How does a binder grip a site where much of the available chemistry is backbone? The target here is the delta subunit of 2-oxoglutarate ferredoxin oxidoreductase, possibly just one domain of it. The site combines a strand, a short piece of helix and nearby loops, so a binder meets backbone hydrogen-bonding groups interspersed with greasy and polar side chains. Our binder is a nanobody. Every structure and outcome here is computed, so even a believable effect on binding remains a prediction.

Target sequence: MKKVVFDTERCKGCKLCTTVCPKGIIKIADEINSHGYKPAEVIDQDACISCGQCAQMCPDVVISLYK

Starting nanobody: QVQLVESGGGLVQAGDSLRLSCAASGRVLSTYSMAWFRQAPGKEREFVAAIHKSGAIRYYADSVRGRFTISKDNAKNTVNLRMNSLKSEDTAIYYCAALRRLDYDWDYVEKNVAYWGQGTQVTVSS

The predicted pose of the binder on its target:
């Protein structure tokens, strides 16, 4: 079950979340979304600690956390 | 004195949507992170969703994944829960709560609640 979910269609690929993840598990996808942006994606859900640093940084509020 | 007043509950059919609101007194929303809990008949009260006082960090229970959205409206001093695709399992009394803290290691949900609202009934018939 995913601990952190990105709304990839609303993500504009600003990369800010990749800089604050303490586990280094967020990258920018190779494929563009329907709006022409390369969205962020999580590459290792098991390493996520649900700290919310990515959500705090996201200007478009595309990140949800699950407990 | 902290006051939390829920509204928006009612009787709906499965598949319907509802929006709950929690009116908070004073500076509660800037002081406390906020959450929704629910208690179904015969069950223990369970966590539904939380929003950090900053407004940016949101946590959800797995049971509401993709269906519920927590938000806050600082102008109206309210915390809202939009509930889509309601199921009979969502039938419960829903409570607004002000949390002592909200970070990634808060596991004892009711221990972390500083103040409770009175609750609003949501009933989902199939």
């Amino acid at each position: 079950m995913k601990k952190v979910v990105f709304d990839t269609e609303r993500c504009k690929g600003c990369k800010l979340c990749t800089t604050v993840c303490p586990k280094g598990i967020i990258k920018i996808a190779d494929e563009i979304n329907s709006h022409g942006y390369k969205p962020a994606e999580v590459i290792d859900q098991d390493a996520c600690i649900s700290c919310g640093q990515c959500a705090q940084m996201c200007p478009d509020v595309v990140i949800s956390l699950y407990k | 004195q902290v006051q939390l007043v829920e509204s928006g509950g009612g009787l709906v059919q499965a598949g319907d949507s509802l929006r709950l609101s929690c009116a908070a007194s004073g500076r509660v929303l800037s002081t406390y992170s906020m959450a929704w809990f629910r208690q179904a008949p015969g069950k223990e009260r369970e966590f539904v969703a939380a929003i950090h006082k900053s407004g940016a960090i949101r946590y959800y229970a797995d049971s509401v994944r993709g269906r519920f959205t927590i938000s806050k409206d600082n102008a109206k001093n309210t915390v809202n829960l939009r509930m889509n695709s309601l199921k009979s399992e969502d039938t419960a009394i829903y409570y607004c709560a002000a949390l002592r803290r909200l970070d990634y290691d808060w596991d004892y949900v009711e221990k972390n609640v500083a103040y409770w609202g009175q609750g609003t009934q949501v009933t989902v018939s199939s």

Residues are numbered sequentially along each chain, without an antibody numbering scheme. At the start, the nanobody's CDR2 loop and adjoining framework lie along the target's strand around Leu65, with CDR2 also reaching the target's helical Gln56. Each mutant makes one change to the incumbent, the best design so far.

## Mutant 1: A56K

Q: What happens when A56K replaces a small CDR2 alanine with lysine?

A: The mutant comes out far ahead in the prediction and becomes the incumbent. Like alanine, the binder's Lys56 rests against target Gln56, while binder Arg58 gains a hydrogen bond to the backbone of target Val61. The longer side chain may help seat the loop, though the contacts only partly explain so large a gain.

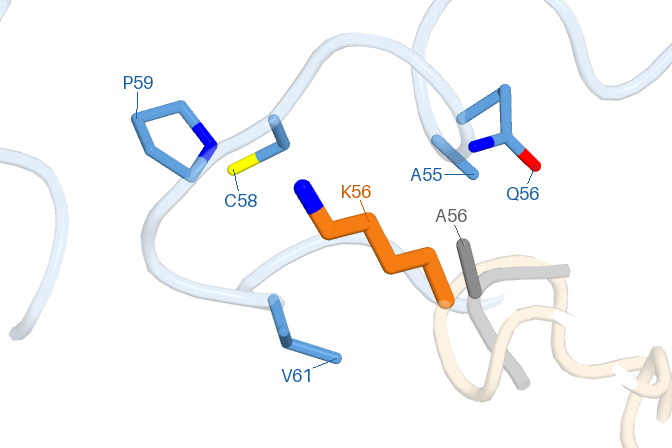
A56K, with the old side chain in gray, the new one in orange, and target residues Ala55, Gln56, Cys58, Pro59 and Val61 in blue. Dashes in these pictures mark polar contacts in a single prediction; some don't hold up in repeat predictions, and the text doesn't count them.

## Mutant 2: R58F

Q: How does an aromatic ring fare in CDR2, with R58F?

A: It comes out far behind in the prediction. The binder's Arg58 hydrogen-bonds to target Ser64 and to the backbone of Val61 and Ile63. Phenylalanine keeps the backbone pairing with target Leu65 and leans on Val61, but its ring cannot donate those hydrogen bonds, which probably explains the loss.

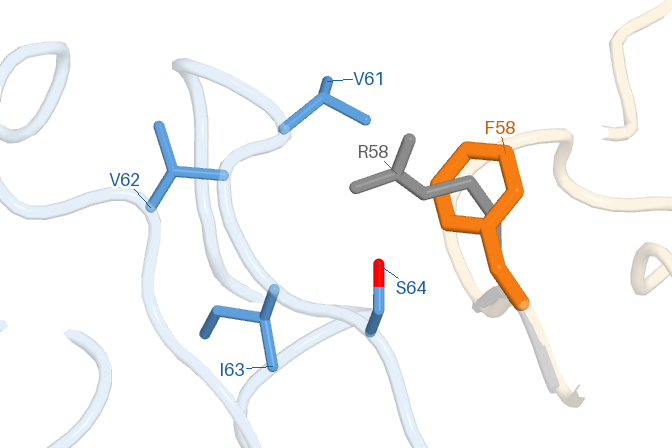
R58F beside target Val61, Val62, Ile63 and Ser64.

## Mutant 3: G55V

Q: What does G55V do, adding a branched side chain to CDR2?

A: The prediction puts it far behind. The binder's Gly55 only grazes target Val61, yet with valine the complex has no reliable modelled arrangement. Glycine permits backbone angles that valine resists, so the loop's shape may be what suffers.

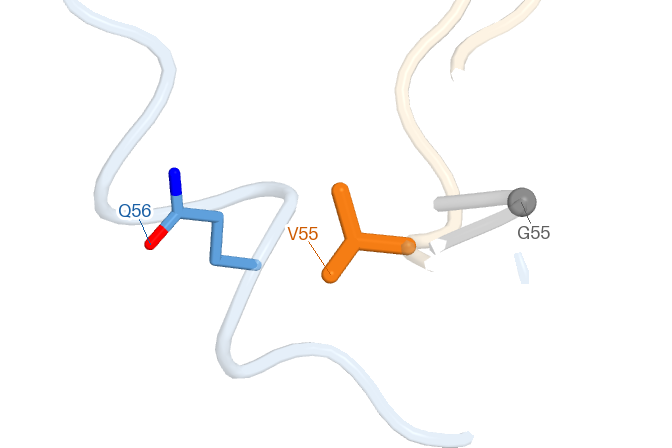
G55V near target Gln56.

## Mutant 4: S33D

Q: Does a negative charge in CDR1, from S33D, make a difference?

A: Mutant and incumbent come out level in the prediction, and the binder keeps Ser33. Neither serine nor aspartate holds a lasting contact with the target, so the charge has no evident partner.

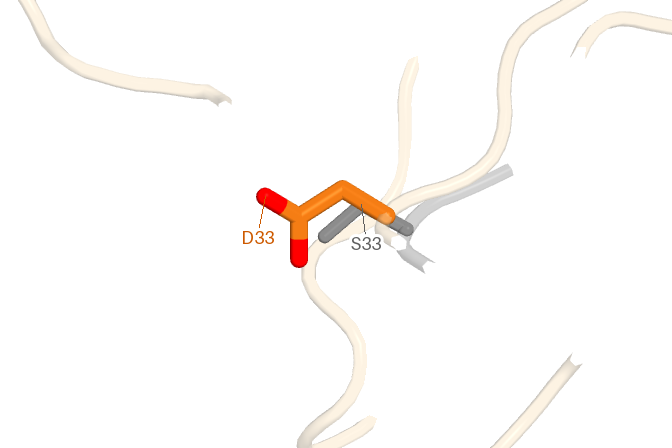
S33D, with no target residue close enough to draw.

## Mutant 5: R58G

Q: What if R58G removes this CDR2 side chain altogether?

A: This mutant lands far behind in the prediction, and its placement on the target is uncertain. Glycine cannot make arginine's side-chain bonds to target Val61, Ile63 and Ser64. It also makes the backbone more flexible, which may undermine the pairing with target Leu65.

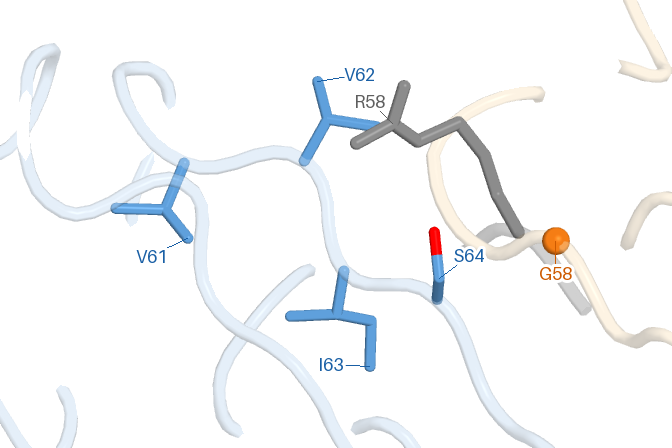
R58G beside target Val61, Val62, Ile63 and Ser64.

## Mutant 6: I57H

Q: How does I57H, a polar ring in place of a CDR2 isoleucine, compare?

A: It falls far behind in the prediction. The binder's Ile57 lies against target Gly52, Ala55 and Gln56, whereas histidine yields no trustworthy complex. Glycine and alanine present a shallow surface that plausibly suits a compact hydrocarbon better than a polar ring.

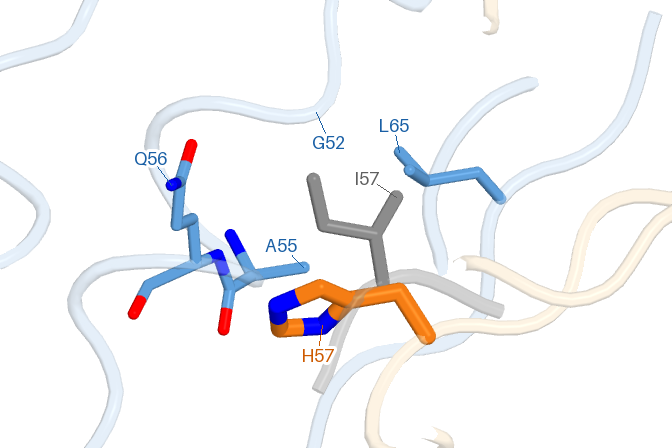
I57H with target Gly52, Ala55, Gln56 and Leu65.

## Mutant 7: R58K

Q: What comes of R58K, which trades one positive residue for another?

A: Lysine comes out behind in the prediction, though by less than phenylalanine or glycine. The backbone pairing with target Leu65 survives, but the bonds to Val61, Ile63 and Ser64 vanish, and binder Tyr59 loses touch with target Lys67. Charge alone seems insufficient: arginine's broad guanidinium group can reach several acceptors in a way that lysine's amine does not.

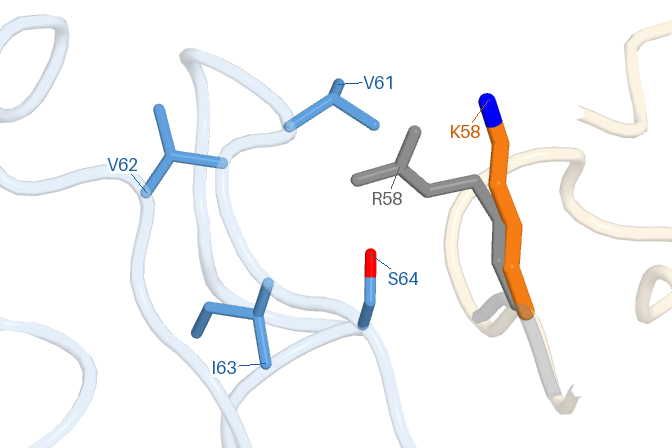
R58K beside target Val61, Val62, Ile63 and Ser64.

## Mutant 8: Y59E

Q: Where does Y59E, turning a CDR2 tyrosine into an acid, leave the design?

A: Far behind the incumbent in the prediction. The binder's Tyr59 hydrogen-bonds to the backbone of target Ser50 and lies against Ser50, Leu65 and Lys67. With glutamate, no dependable binding arrangement emerges. An acid might seem a natural partner for Lys67, but it probably cannot replace the ring's broad surface.

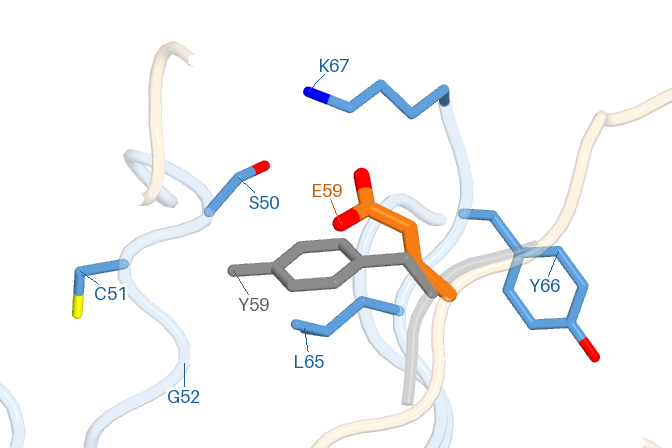
Y59E among target Ser50, Cys51, Gly52, Leu65, Tyr66 and Lys67.

## Mutant 9: D105E

Q: What follows when D105E lengthens an acidic side chain in CDR3?

A: The prediction is essentially a tie, so Asp105 stays in the binder. Aspartate just brushes target Lys67, and glutamate finds no stable partner. Binder Lys56 shows a hydrogen bond to the backbone of target Cys58 in this mutant, without shifting the outcome.

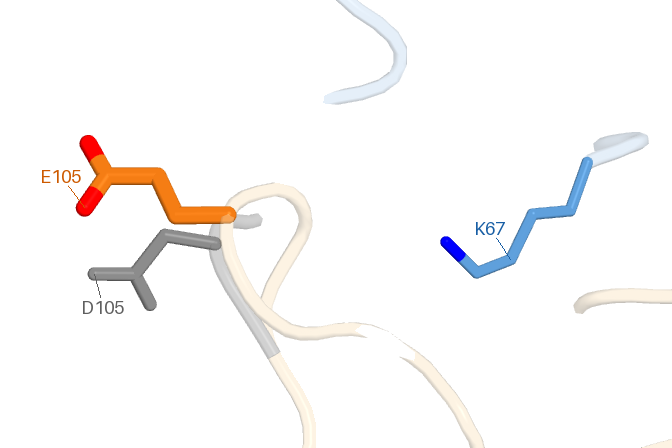
D105E near target Lys67.

## Mutant 10: H52N

Q: How does H52N, swapping a CDR2 histidine for a small amide, turn out?

A: It comes out ahead in the prediction and takes over as the incumbent, carrying Lys56 with it. Histidine scarcely meets target Gln56, but asparagine hydrogen-bonds to it. Amides can both donate and accept, and this one seems to have the right reach. Binder Lys56 also settles against target Val61, and binder Tyr104 against target Ile49.

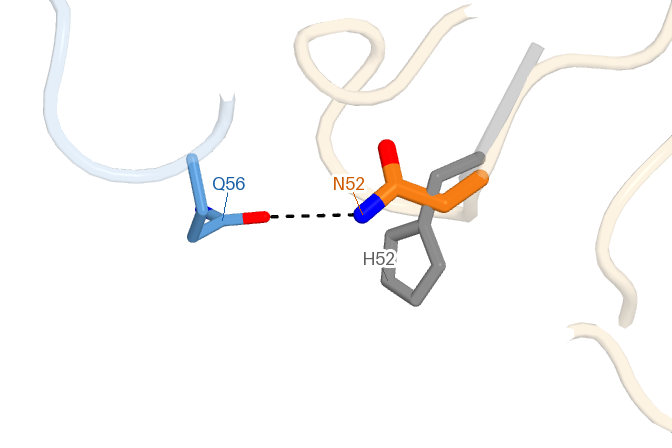
H52N next to target Gln56.

## Mutant 11: K111E

Q: What is the effect of reversing a CDR3 charge with K111E?

A: The mutant draws level in the prediction, and the binder retains Lys111. Neither side chain engages the target consistently, which probably explains why the sign of the charge matters so little.

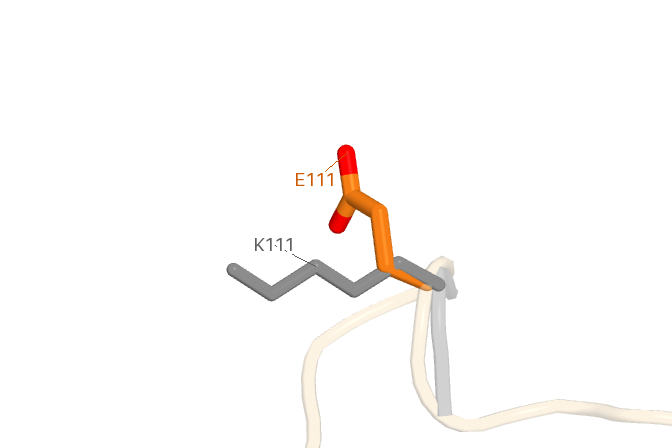
K111E, with no target residue close enough to draw.

## Mutant 12: N52R

Q: And if N52R puts a long, charged residue at the newly changed CDR2 position?

A: Arginine comes out far behind in the prediction. The hydrogen bond from binder Asn52 to target Gln56 disappears, and nothing steady replaces it. Arginine has donors to spare, but is probably too long to present them here.

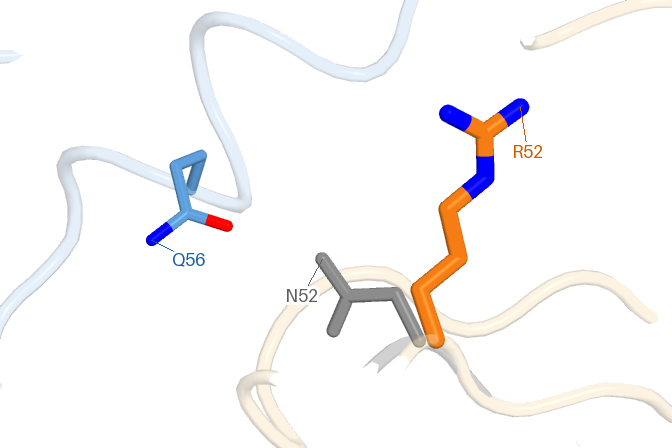
N52R next to target Gln56.

## Mutant 13: I57V

Q: What does trimming one carbon from CDR2 with I57V do?

A: Neither design pulls ahead in the prediction, so the binder keeps Ile57. Valine covers target Gly52 and Gln56 as isoleucine does and also touches Ala55, while binder Lys56 loses contact with target Val61. Either branched hydrocarbon appears to fit this patch.

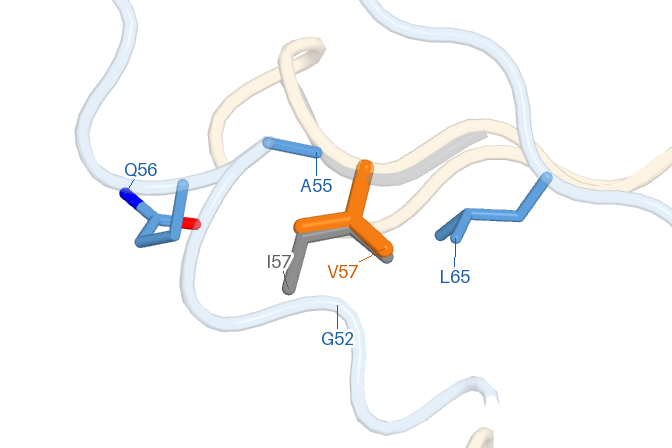
I57V with target Gly52, Ala55, Gln56 and Leu65.

## Mutant 14: N112D

Q: How does the design respond to N112D, an amide turned acid in CDR3?

A: It comes out about even in the prediction, and the change is not kept. The binder's residue 112 makes no persistent target contact in either form, so the interface appears indifferent to it.

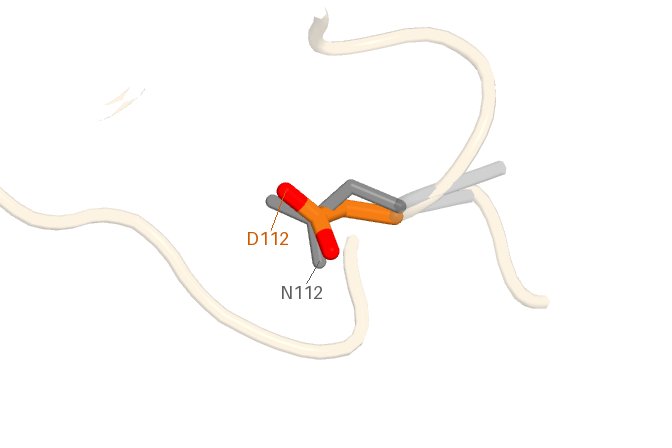
N112D, with no target residue close enough to draw.

## Mutant 15: Y104A

Q: What happens when Y104A strips a ring from CDR3?

A: The prediction shows little difference, and the incumbent stands. The binder's Tyr104 rests on target Ile49, Ser50 and Cys51, and makes a backbone hydrogen bond to Lys67. Alanine only skims Lys67. The contacts do not explain this tolerance, a reminder that a residue can touch the target while adding little to predicted binding.

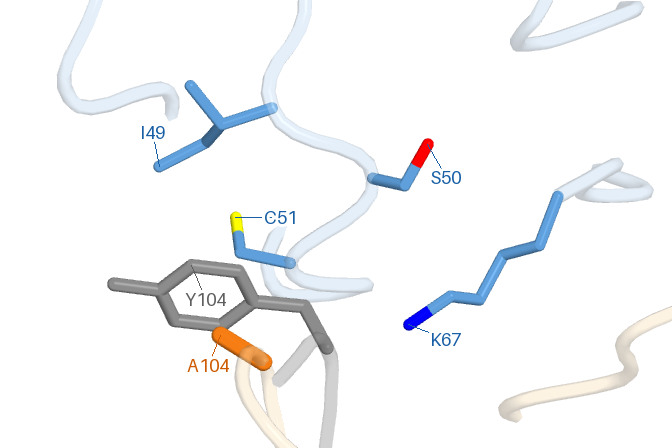
Y104A with target Ile49, Ser50, Cys51 and Lys67.

## Mutant 16: Y59L

Q: How does leucine compare with tyrosine in CDR2, in Y59L?

A: In the prediction it trails far behind. Leucine touches target Leu65 and Tyr66, but gives up the hydrogen bond to Ser50 and the packing on Ser50 and Lys67. Elsewhere, binder Asp62 meets target Met1, and binder Tyr104 leaves target Ile49. Together with the glutamate result, this suggests a need for tyrosine's ring, its hydroxyl, or both.

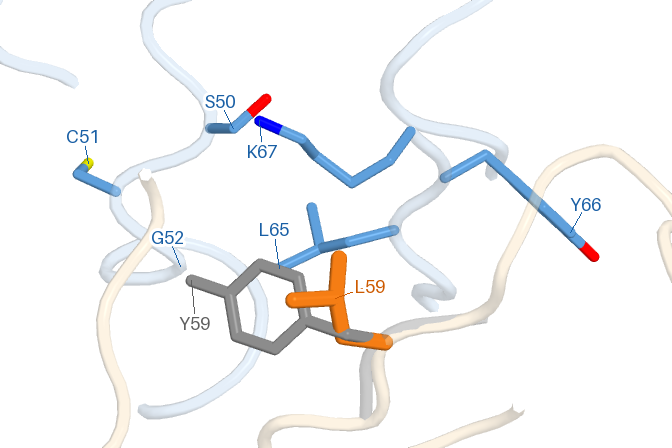
Y59L among target Ser50, Cys51, Gly52, Leu65, Tyr66 and Lys67.

## Mutant 17: K56L

Q: What if K56L makes this CDR2 side chain purely hydrophobic?

A: The mutant comes out behind in the prediction. In the incumbent, binder Lys56 lies against target Gln56 and Val61 and hydrogen-bonds to the backbone of Cys58. Leucine preserves both packing contacts but lacks that bond, suggesting that lysine's charged tip contributes.

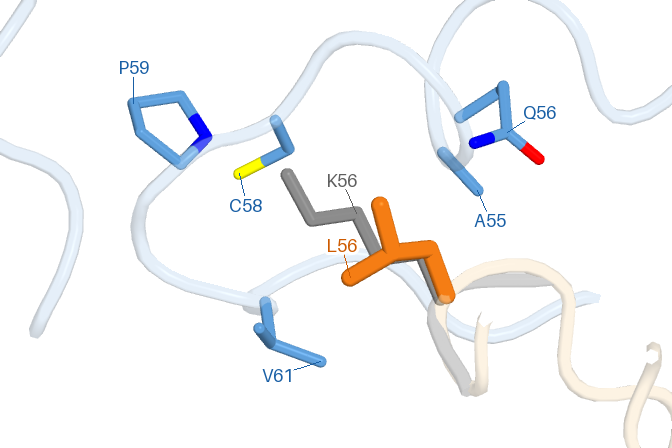
K56L with target Ala55, Gln56, Cys58, Pro59 and Val61.

## Mutant 18: K56A

Q: With Asn52 now in the binder, what does returning to alanine through K56A do?

A: The reversal comes out far behind in the prediction. Alanine touches only target Gln56, losing both Val61 and the bond to Cys58. The order of lysine, then leucine, then alanine suggests that the carbon chain and the amine each add something.

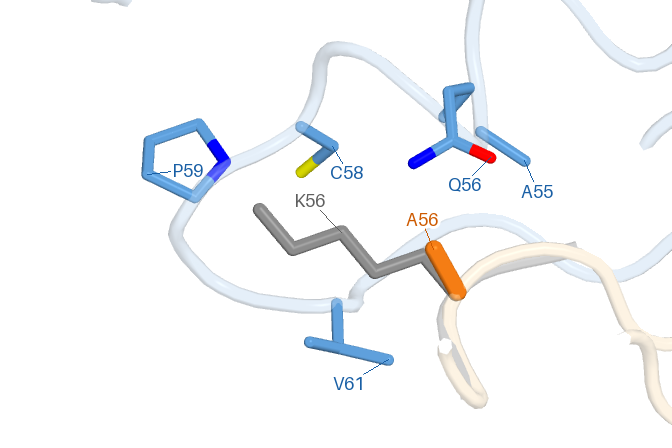
K56A with target Ala55, Gln56, Cys58, Pro59 and Val61.

## Mutant 19: I57R

Q: How does I57R, bringing another arginine into CDR2, fare?

A: The prediction leaves it far behind the incumbent. Arginine still lies on target Gly52 and Gln56, but its neighbor, binder Arg58, loses the hydrogen bond to target Ser64. As with histidine, a larger polar group seems ill suited to a place where isoleucine and valine both fit.

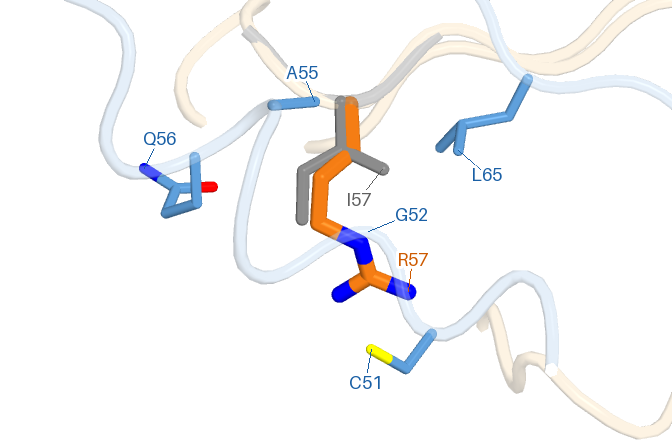
I57R with target Cys51, Gly52, Ala55, Gln56 and Leu65.

## What this target wants

The best design is mutant 10, which carries A56K and H52N. It comes out far ahead of the starting nanobody in the prediction, and its modelled interface is moderately confident.

Final nanobody: QVQLVESGGGLVQAGDSLRLSCAASGRVLSTYSMAWFRQAPGKEREFVAAINKSGKIRYYADSVRGRFTISKDNAKNTVNLRMNSLKSEDTAIYYCAALRRLDYDWDYVEKNVAYWGQGTQVTVSS

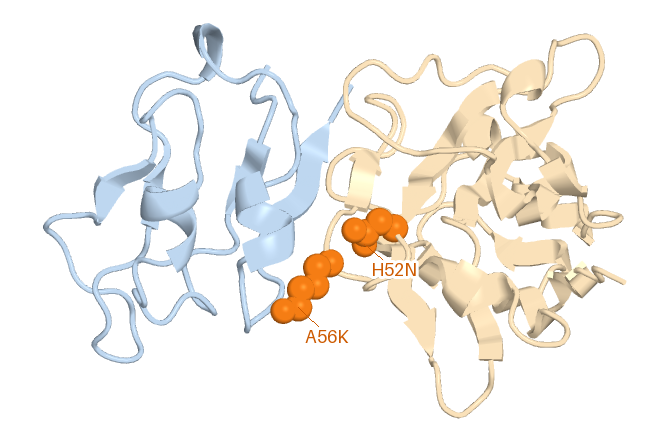
The whole final complex, with the target in pale blue, the binder in pale orange and the side chains that differ from the start as orange spheres.

The predictions favor an interface carried by CDR2. Along the target's strand, they favor arginine at binder position 58, bonding to Ser64 and the backbone of Val61 and Ile63, and tyrosine at 59, spanning Ser50, Leu65 and Lys67. Around the target's helix, they favor a small amide at binder position 52 to meet Gln56, lysine at 56 to reach Val61 and the Cys58 backbone, and isoleucine or valine at 57 to cover Gly52. Binder Ser54 and the framework residues Tyr60 and Arg65 also contact the target, but their importance is untested.

The changes tried at binder positions 33, 104, 105, 111 and 112 make little predicted difference. What the predictions advise against is replacing the binder's Arg58 or Tyr59, even with similarly charged or hydrophobic residues, putting valine in place of Gly55, removing the length or amine of Lys56, or placing large polar side chains at 52 and 57.